Scientist: How does a nanobody grip a site that combines charged and polar helix side chains, hydrophobic patches and strand backbone available for hydrogen bonding? The target is a YciI family protein from Weeksellaceae.

Target sequence: MKYFIVNYTHPDEEGWKKFLQPHIDFLVDCVSKGYIYSSGPIMDSNVRSAMIIFSVESKAEAERLISEDPYTIHGQVGSCTIFEWTPLFGIMSNGTNEIPQELIS

Starting nanobody: EVQLVESGGGLVQPGGSLRLSCVGSGRLSDIFYMGWYRQAPGQEPEFLARIFESGYTNYADSVKGRFTISRDLAKSTVYLQMDYLKPEDTAVYYCNALGSGSDGAAWGQGTQVTVSS

Predicted starting complex, target first:
Amino acid sequence: MKYFIVNYTHPDEEGWKKFLQPHIDFLVDCVSKGYIYSSGPIMDSNVRSAMIIFSVESKAEAERLISEDPYTIHGQVGSCTIFEWTPLFGIMSNGTNEIPQELIS
Amino acid sequence: EVQLVESGGGLVQPGGSLRLSCVGSGRLSDIFYMGWYRQAPGQEPEFLARIFESGYTNYADSVKGRFTISRDLAKSTVYLQMDYLKPEDTAVYYCNALGSGSDGAAWGQGTQVTVSS
Repeated sequence: MKYFIVNYTHPDEEGWKKFLQPHIDFLVDCVSKGYIYSSGPIMDSNVRSAMIIFSVESKAEAERLISEDPYTIHGQVGSCTIFEWTPLFGIMSNGTNEIPQELIS
Repeated sequence: EVQLVESGGGLVQPGGSLRLSCVGSGRLSDIFYMGWYRQAPGQEPEFLARIFESGYTNYADSVKGRFTISRDLAKSTVYLQMDYLKPEDTAVYYCNALGSGSDGAAWGQGTQVTVSS
């Protein structure tokens, strides 16, 4: 199981609002299937933005889910970044609260 | 900034094939995905196919099995191979791309495809 941090931007506010409910329905479906570790808006940005952390087996699976997002389907994503992430510490983490030796060497 | 130019549209008989090309100006290594949409008169734009940075491809159900997206990174080009064309495929076809980070989205000007006997 791997985690992928995806950041979206939505520079077209009207388009963002138009597809907001379909996007929420997509997110709820992903949550029900265990594909979302956490998701929410990025509150302190110049452009409307959101972060989705997918819990999936590969980058290609994360890309598949991105392709099914109504915002992607309807061209409402202004930019998108994706990073593989390993949760080690924190309240939401299933990690060990330790740094694995291989990340230090 | 990425700019996209489509080509390869035209008139074709039902059952025929066309290959659309979309040439990007700019660095495609900064592209998160590229894809194709179409729009017939009086209709909303329809997603057709997308190819991601990893090579993962995604297709609309309406064209799955008939259309194939591919790319040539050396030529900064994405292709849409369209086989077994039907009159219902008549539309203006658009290429789009989504850049990584602040590069933003880009759309081509469109190329007309007409399927008619």

Colleague: It needs both packing and well-placed polar partners. Initially, CDR2 lies against a target helix, CDR3 follows a strand, and CDR1 reaches both regions. All structures and binding effects here are computed, not measured. Numbering runs sequentially along each chain, without an antibody scheme, and each mutant is compared with the baseline, the best design so far.

Scientist: What does G99Q do in CDR3?

Colleague: Predicted binding is weaker. The glycine only grazes target S79 and C80, and the mutant has no reliable pose. Such light contacts do not explain the loss.

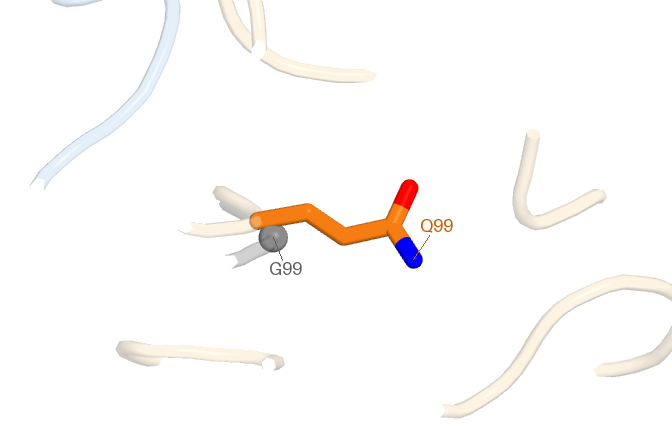
G99Q is overlaid on the earlier pose, with the old side chain gray and the new orange; target residues, blue in close-ups, are too distant to appear. Dashes in these pictures mark polar contacts in a single prediction; the text counts only contacts that most of the models share.

Scientist: And N58L in CDR2?

Colleague: It is inferior by the score. Asparagine rests against target S67 and hydrogen-bonds to it. Leucine's side chain cannot make that bond, which may be why no convincing pose emerges.

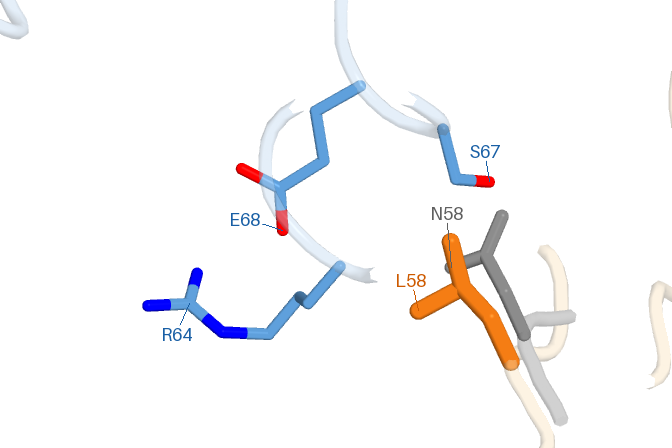
N58L is shown with target R64, S67 and E68.

Scientist: What about F32H+Y56A, in CDR1 and CDR2?

Colleague: The pair weakens predicted binding and leaves the pose uncertain. Binder F32 covers target I66, C80 and I82, while binder Y56 lies against target E63 and R64. Histidine is more polar and alanine removes a ring, so either could cost packing.

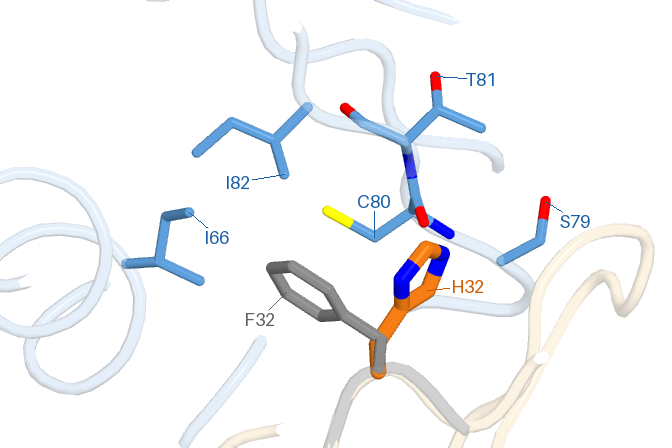
F32H is overlaid on the earlier pose near target I66, C80 and I82.

Scientist: How does S100I fare in CDR3?

Colleague: By the score, it is inferior. Serine just brushes target C80, and the isoleucine mutant cannot be placed reliably. Added bulk may disturb the loop, but the contacts offer little evidence.

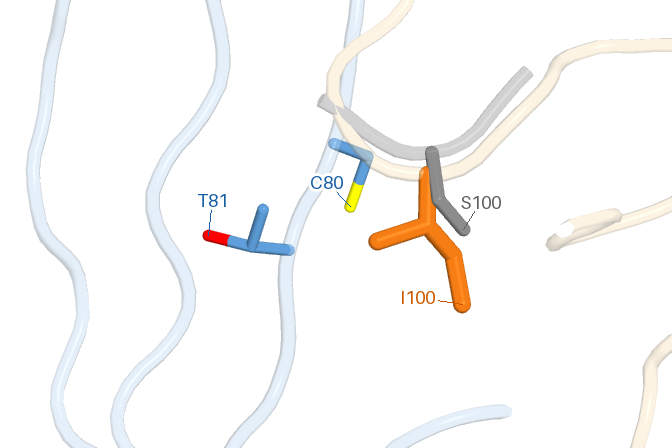
S100I appears beside target C80 and T81.

Scientist: What happens with R50Q+Y56Q in CDR2?

Colleague: Binding is predicted to be weaker, with no dependable pose. Binder R50 touches target T72 and hydrogen-bonds to its backbone. Glutamine may fall short there, or poorly replace the tyrosine ring against target E63 and R64; the effects cannot be separated.

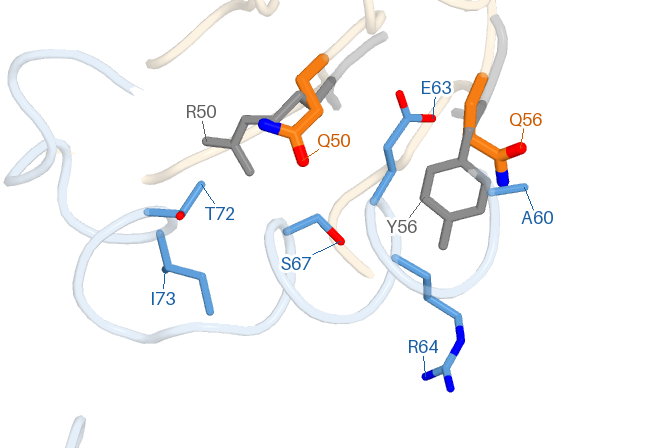
R50Q+Y56Q is shown with target E63, R64, S67 and T72.

Scientist: And L98V in CDR3?

Colleague: Predicted binding is much stronger, making this the baseline. Leucine contacts target V77 through C80, whereas valine keeps S79 and C80. Binder F32 now reaches target E63, and framework Y37 gains packing and a backbone hydrogen bond at target G75. Valine is smaller and favors strand conformations, so it may seat the nanobody better.

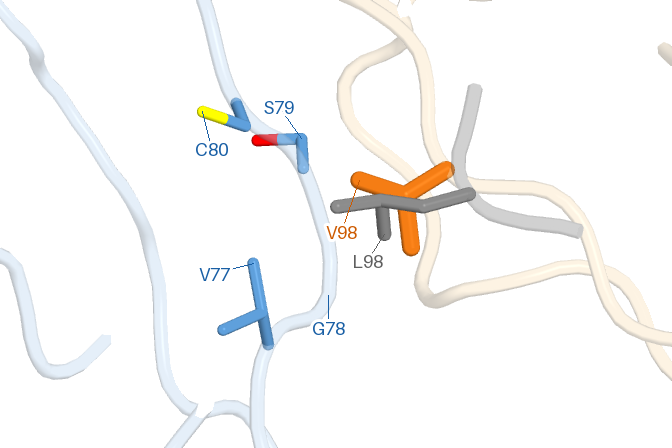
L98V appears with target V77, G78, S79 and C80.

Scientist: What about V98E at the same position?

Colleague: That mutant is inferior by the score, so valine stays. The pose changes, and packing against target S79 and C80 gives way to glancing contact with C80 and T81. A charge is probably costly to bury here.

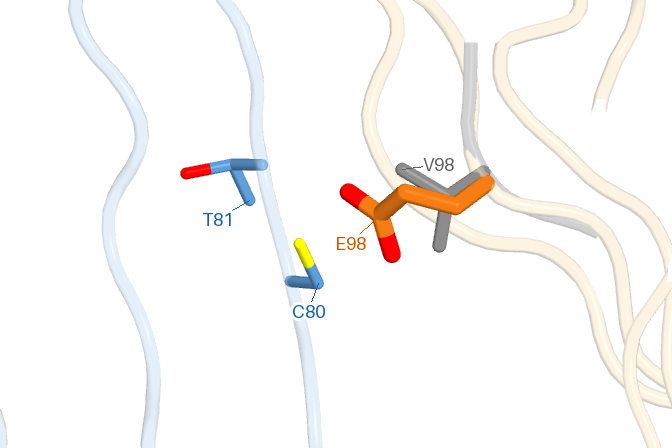
V98E is shown near target C80 and T81, with the old binder overlaid on the new pose.

Scientist: What does N58H do in CDR2?

Colleague: It strengthens predicted binding and joins the baseline. In the preceding design, asparagine only rests against target S67. Histidine hydrogen-bonds to that serine's side chain and backbone and reaches target E68, while binder R50 also gains a bond to the serine. A polar ring seems to supply packing plus the bonding that leucine lacks.

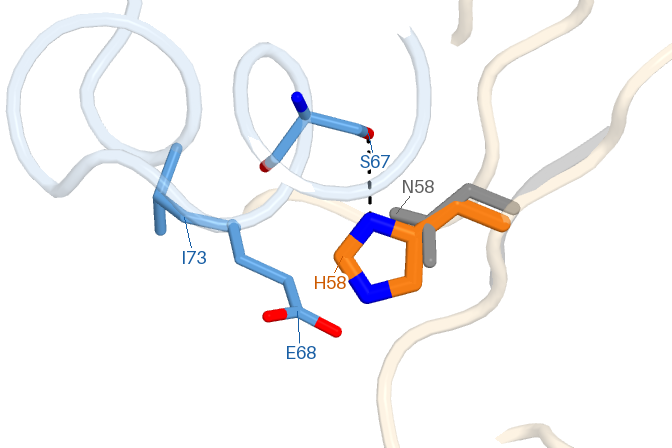
N58H appears with target S67, E68 and I73.

Scientist: And F52Y, also in CDR2?

Colleague: Predicted binding is far weaker. Phenylalanine nestles against target E63, I66 and S67, but tyrosine yields no trustworthy pose. Its extra hydroxyl may lack room or a bonding partner.

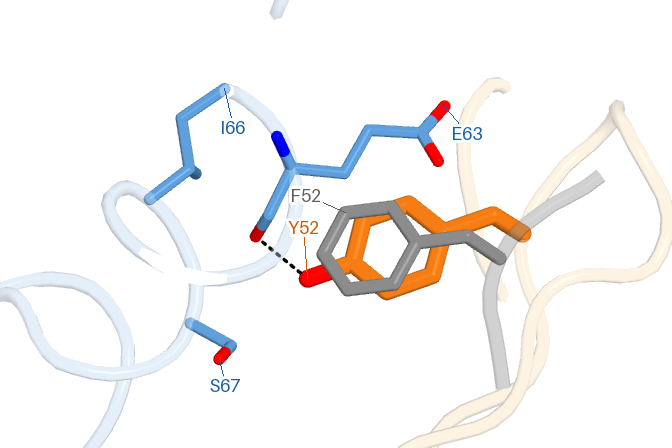
F52Y is shown with target E63, I66 and S67.

Scientist: How does G99I fare in CDR3?

Colleague: It is inferior to the baseline by the score. Glycine by now makes a backbone-to-backbone hydrogen bond with target C80, whereas isoleucine only skims the strand. Binder Y37 and V98 gain packing on target I73 and V77, respectively, but binder F32 loses target E63. The lost bond may outweigh those gains.

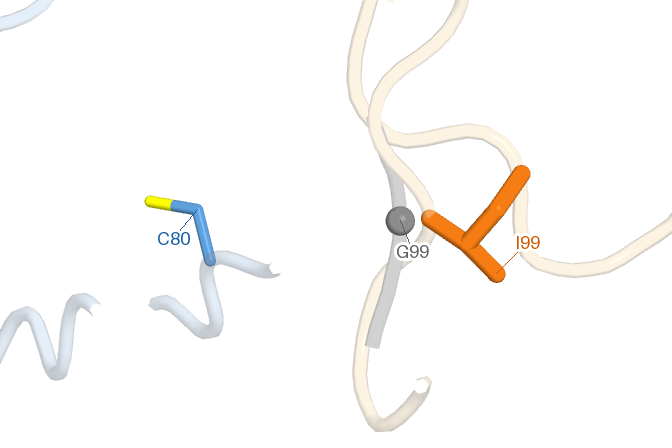
G99I appears beside target C80.

Scientist: What about S54H in CDR2?

Colleague: Expected binding is weaker. Histidine keeps serine's hydrogen bond to target E63 and adds contact with target K59. However, binder E53 loses its salt bridge to that lysine, and binder F32 and Y37 lose some packing. The larger ring may displace its neighbors.

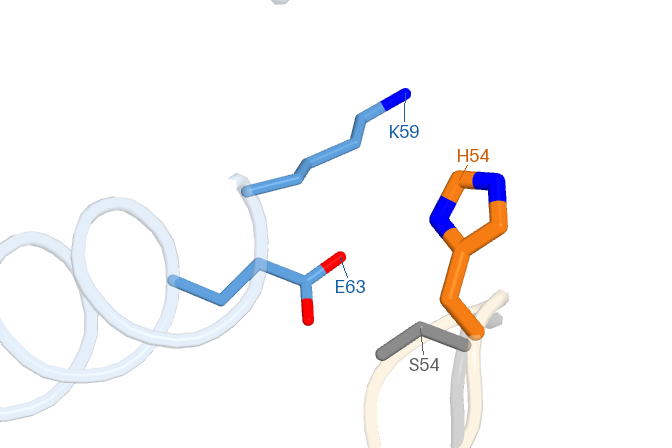
S54H is shown with target K59 and E63.

Scientist: And S54N?

Colleague: It is far inferior by the score. Serine's bond to target E63 gives way to an unresolved pose. Asparagine can also donate hydrogen bonds, so size or geometry probably matters, though the contacts do not explain why it fares worse than histidine.

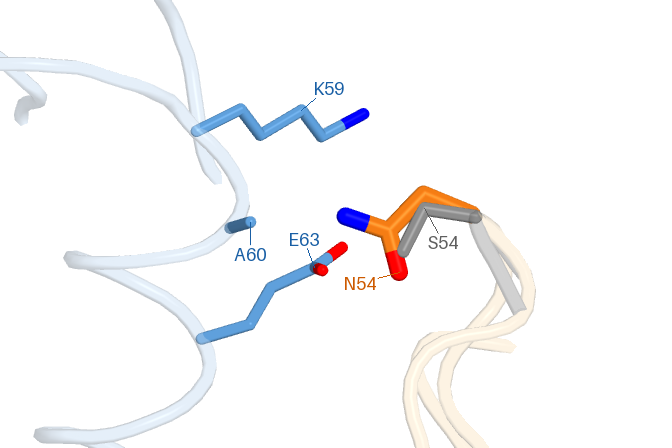
S54N is overlaid on the earlier pose near target K59, A60 and E63.

Scientist: What comes of F32I+Y33F in CDR1?

Colleague: The mutant is superior by the score, and both mutations enter the baseline. Binder I32 keeps target C80 and I82 but gives up E63 and I66. Binder F33 keeps target T72 and adds C80. Elsewhere, binder R50 bonds to target S67's backbone, binder V98 reaches target V77, and binder Y37 shifts its packing from target G75 to I73. The hydrophobic fit may improve, but neither mutation can be credited alone.

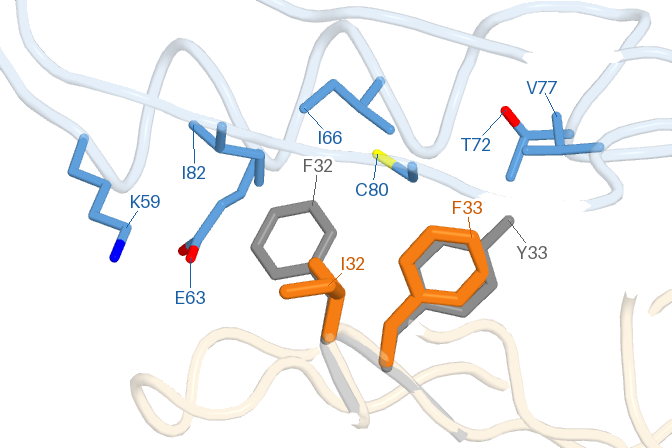
F32I+Y33F appears with target residues including I66, T72, C80 and I82.

Scientist: What about G99Q+S102G in CDR3?

Colleague: Predicted binding is about the same, so the baseline stays. Glutamine preserves glycine's backbone bond to target C80, and position 102 goes from no lasting contact to brushing target S79. Glycine at 99 thus seems dispensable here, perhaps because of S102G or the mutations already adopted.

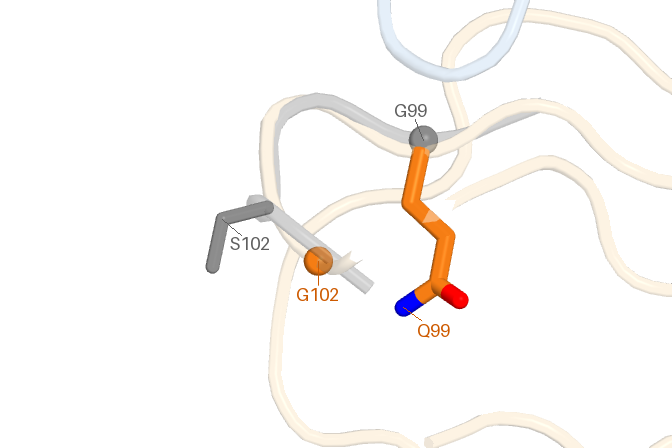
G99Q+S102G is shown with no target residue near enough to draw.

Scientist: And S100N in that loop?

Colleague: It is roughly level by the score and is not kept. Both residues only graze target S79, C80 and T81, suggesting little is at stake in this polar swap.

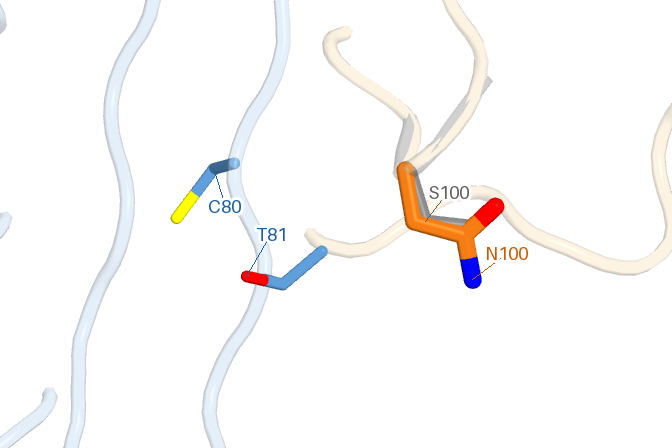
S100N appears beside target C80 and T81.

Scientist: What does the neighboring G101S do?

Colleague: Predicted binding hardly changes, and glycine stays. Either residue makes only faint contact with target S79, so the hydroxyl apparently adds little.

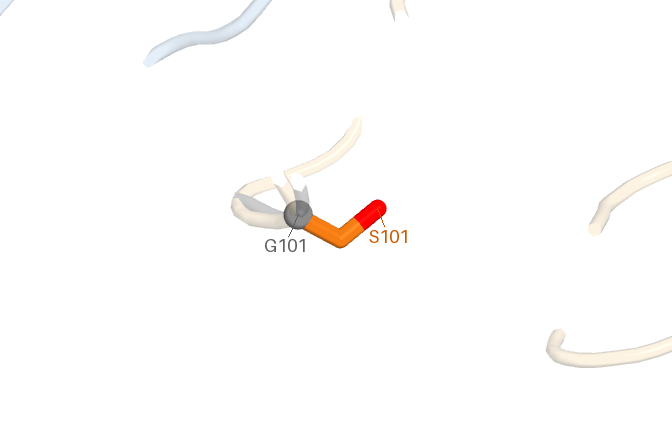
G101S is shown with no target residue within drawing distance.

Scientist: How does Y56K fare in CDR2?

Colleague: Computed binding is much weaker, without a credible pose. Tyrosine lies against target E63 and R64. Lysine might attract the glutamate, but it could repel the arginine and offers no flat face. A need for the ring would also fit both double mutants that replace it.

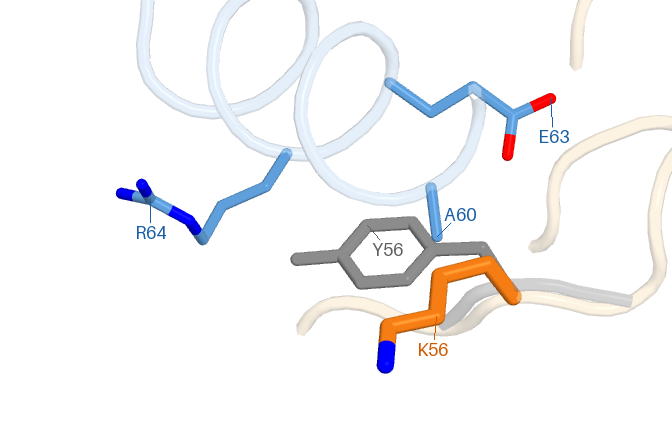
Y56K is overlaid on the earlier pose near target A60, E63 and R64.

Scientist: Which design is best overall?

Colleague: It carries F32I+Y33F+N58H+L98V, with a confidently modelled interface and far stronger predicted binding than the start.

Final sequence: EVQLVESGGGLVQPGGSLRLSCVGSGRLSDIIFMGWYRQAPGQEPEFLARIFESGYTHYADSVKGRFTISRDLAKSTVYLQMDYLKPEDTAVYYCNAVGSGSDGAAWGQGTQVTVSS

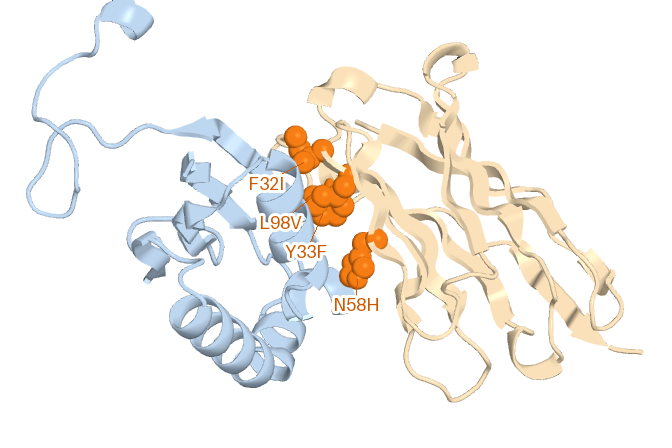
The final complex shows the target pale blue, the binder pale orange and the side chains changed from the start as orange spheres.

Scientist: So what does this target want from a binder?

Colleague: Along the target strands, the predictions favor a compact hydrophobic residue at binder position 98, with backbone bonds from binder G99 and A105 to target C80 and G78. Nonpolar binder I32 and F33 together cover target T72, C80 and I82.

Against the helices, they favor the binder's aromatic F52 and Y56, its small S54 bonding to target E63, and its polar H58 ring at target S67. Binder R50 and Y37 hydrogen-bond to target backbone. In the final model, framework E44 also forms a salt bridge with target K18, and framework F47 meets target I73, though no mutant tests either.

The predictions argue against glutamate at binder position 98, a hydroxyl on the ring at 52, larger residues at 54, losing the ring at 56, leucine at 58, and isoleucine at 99 or 100.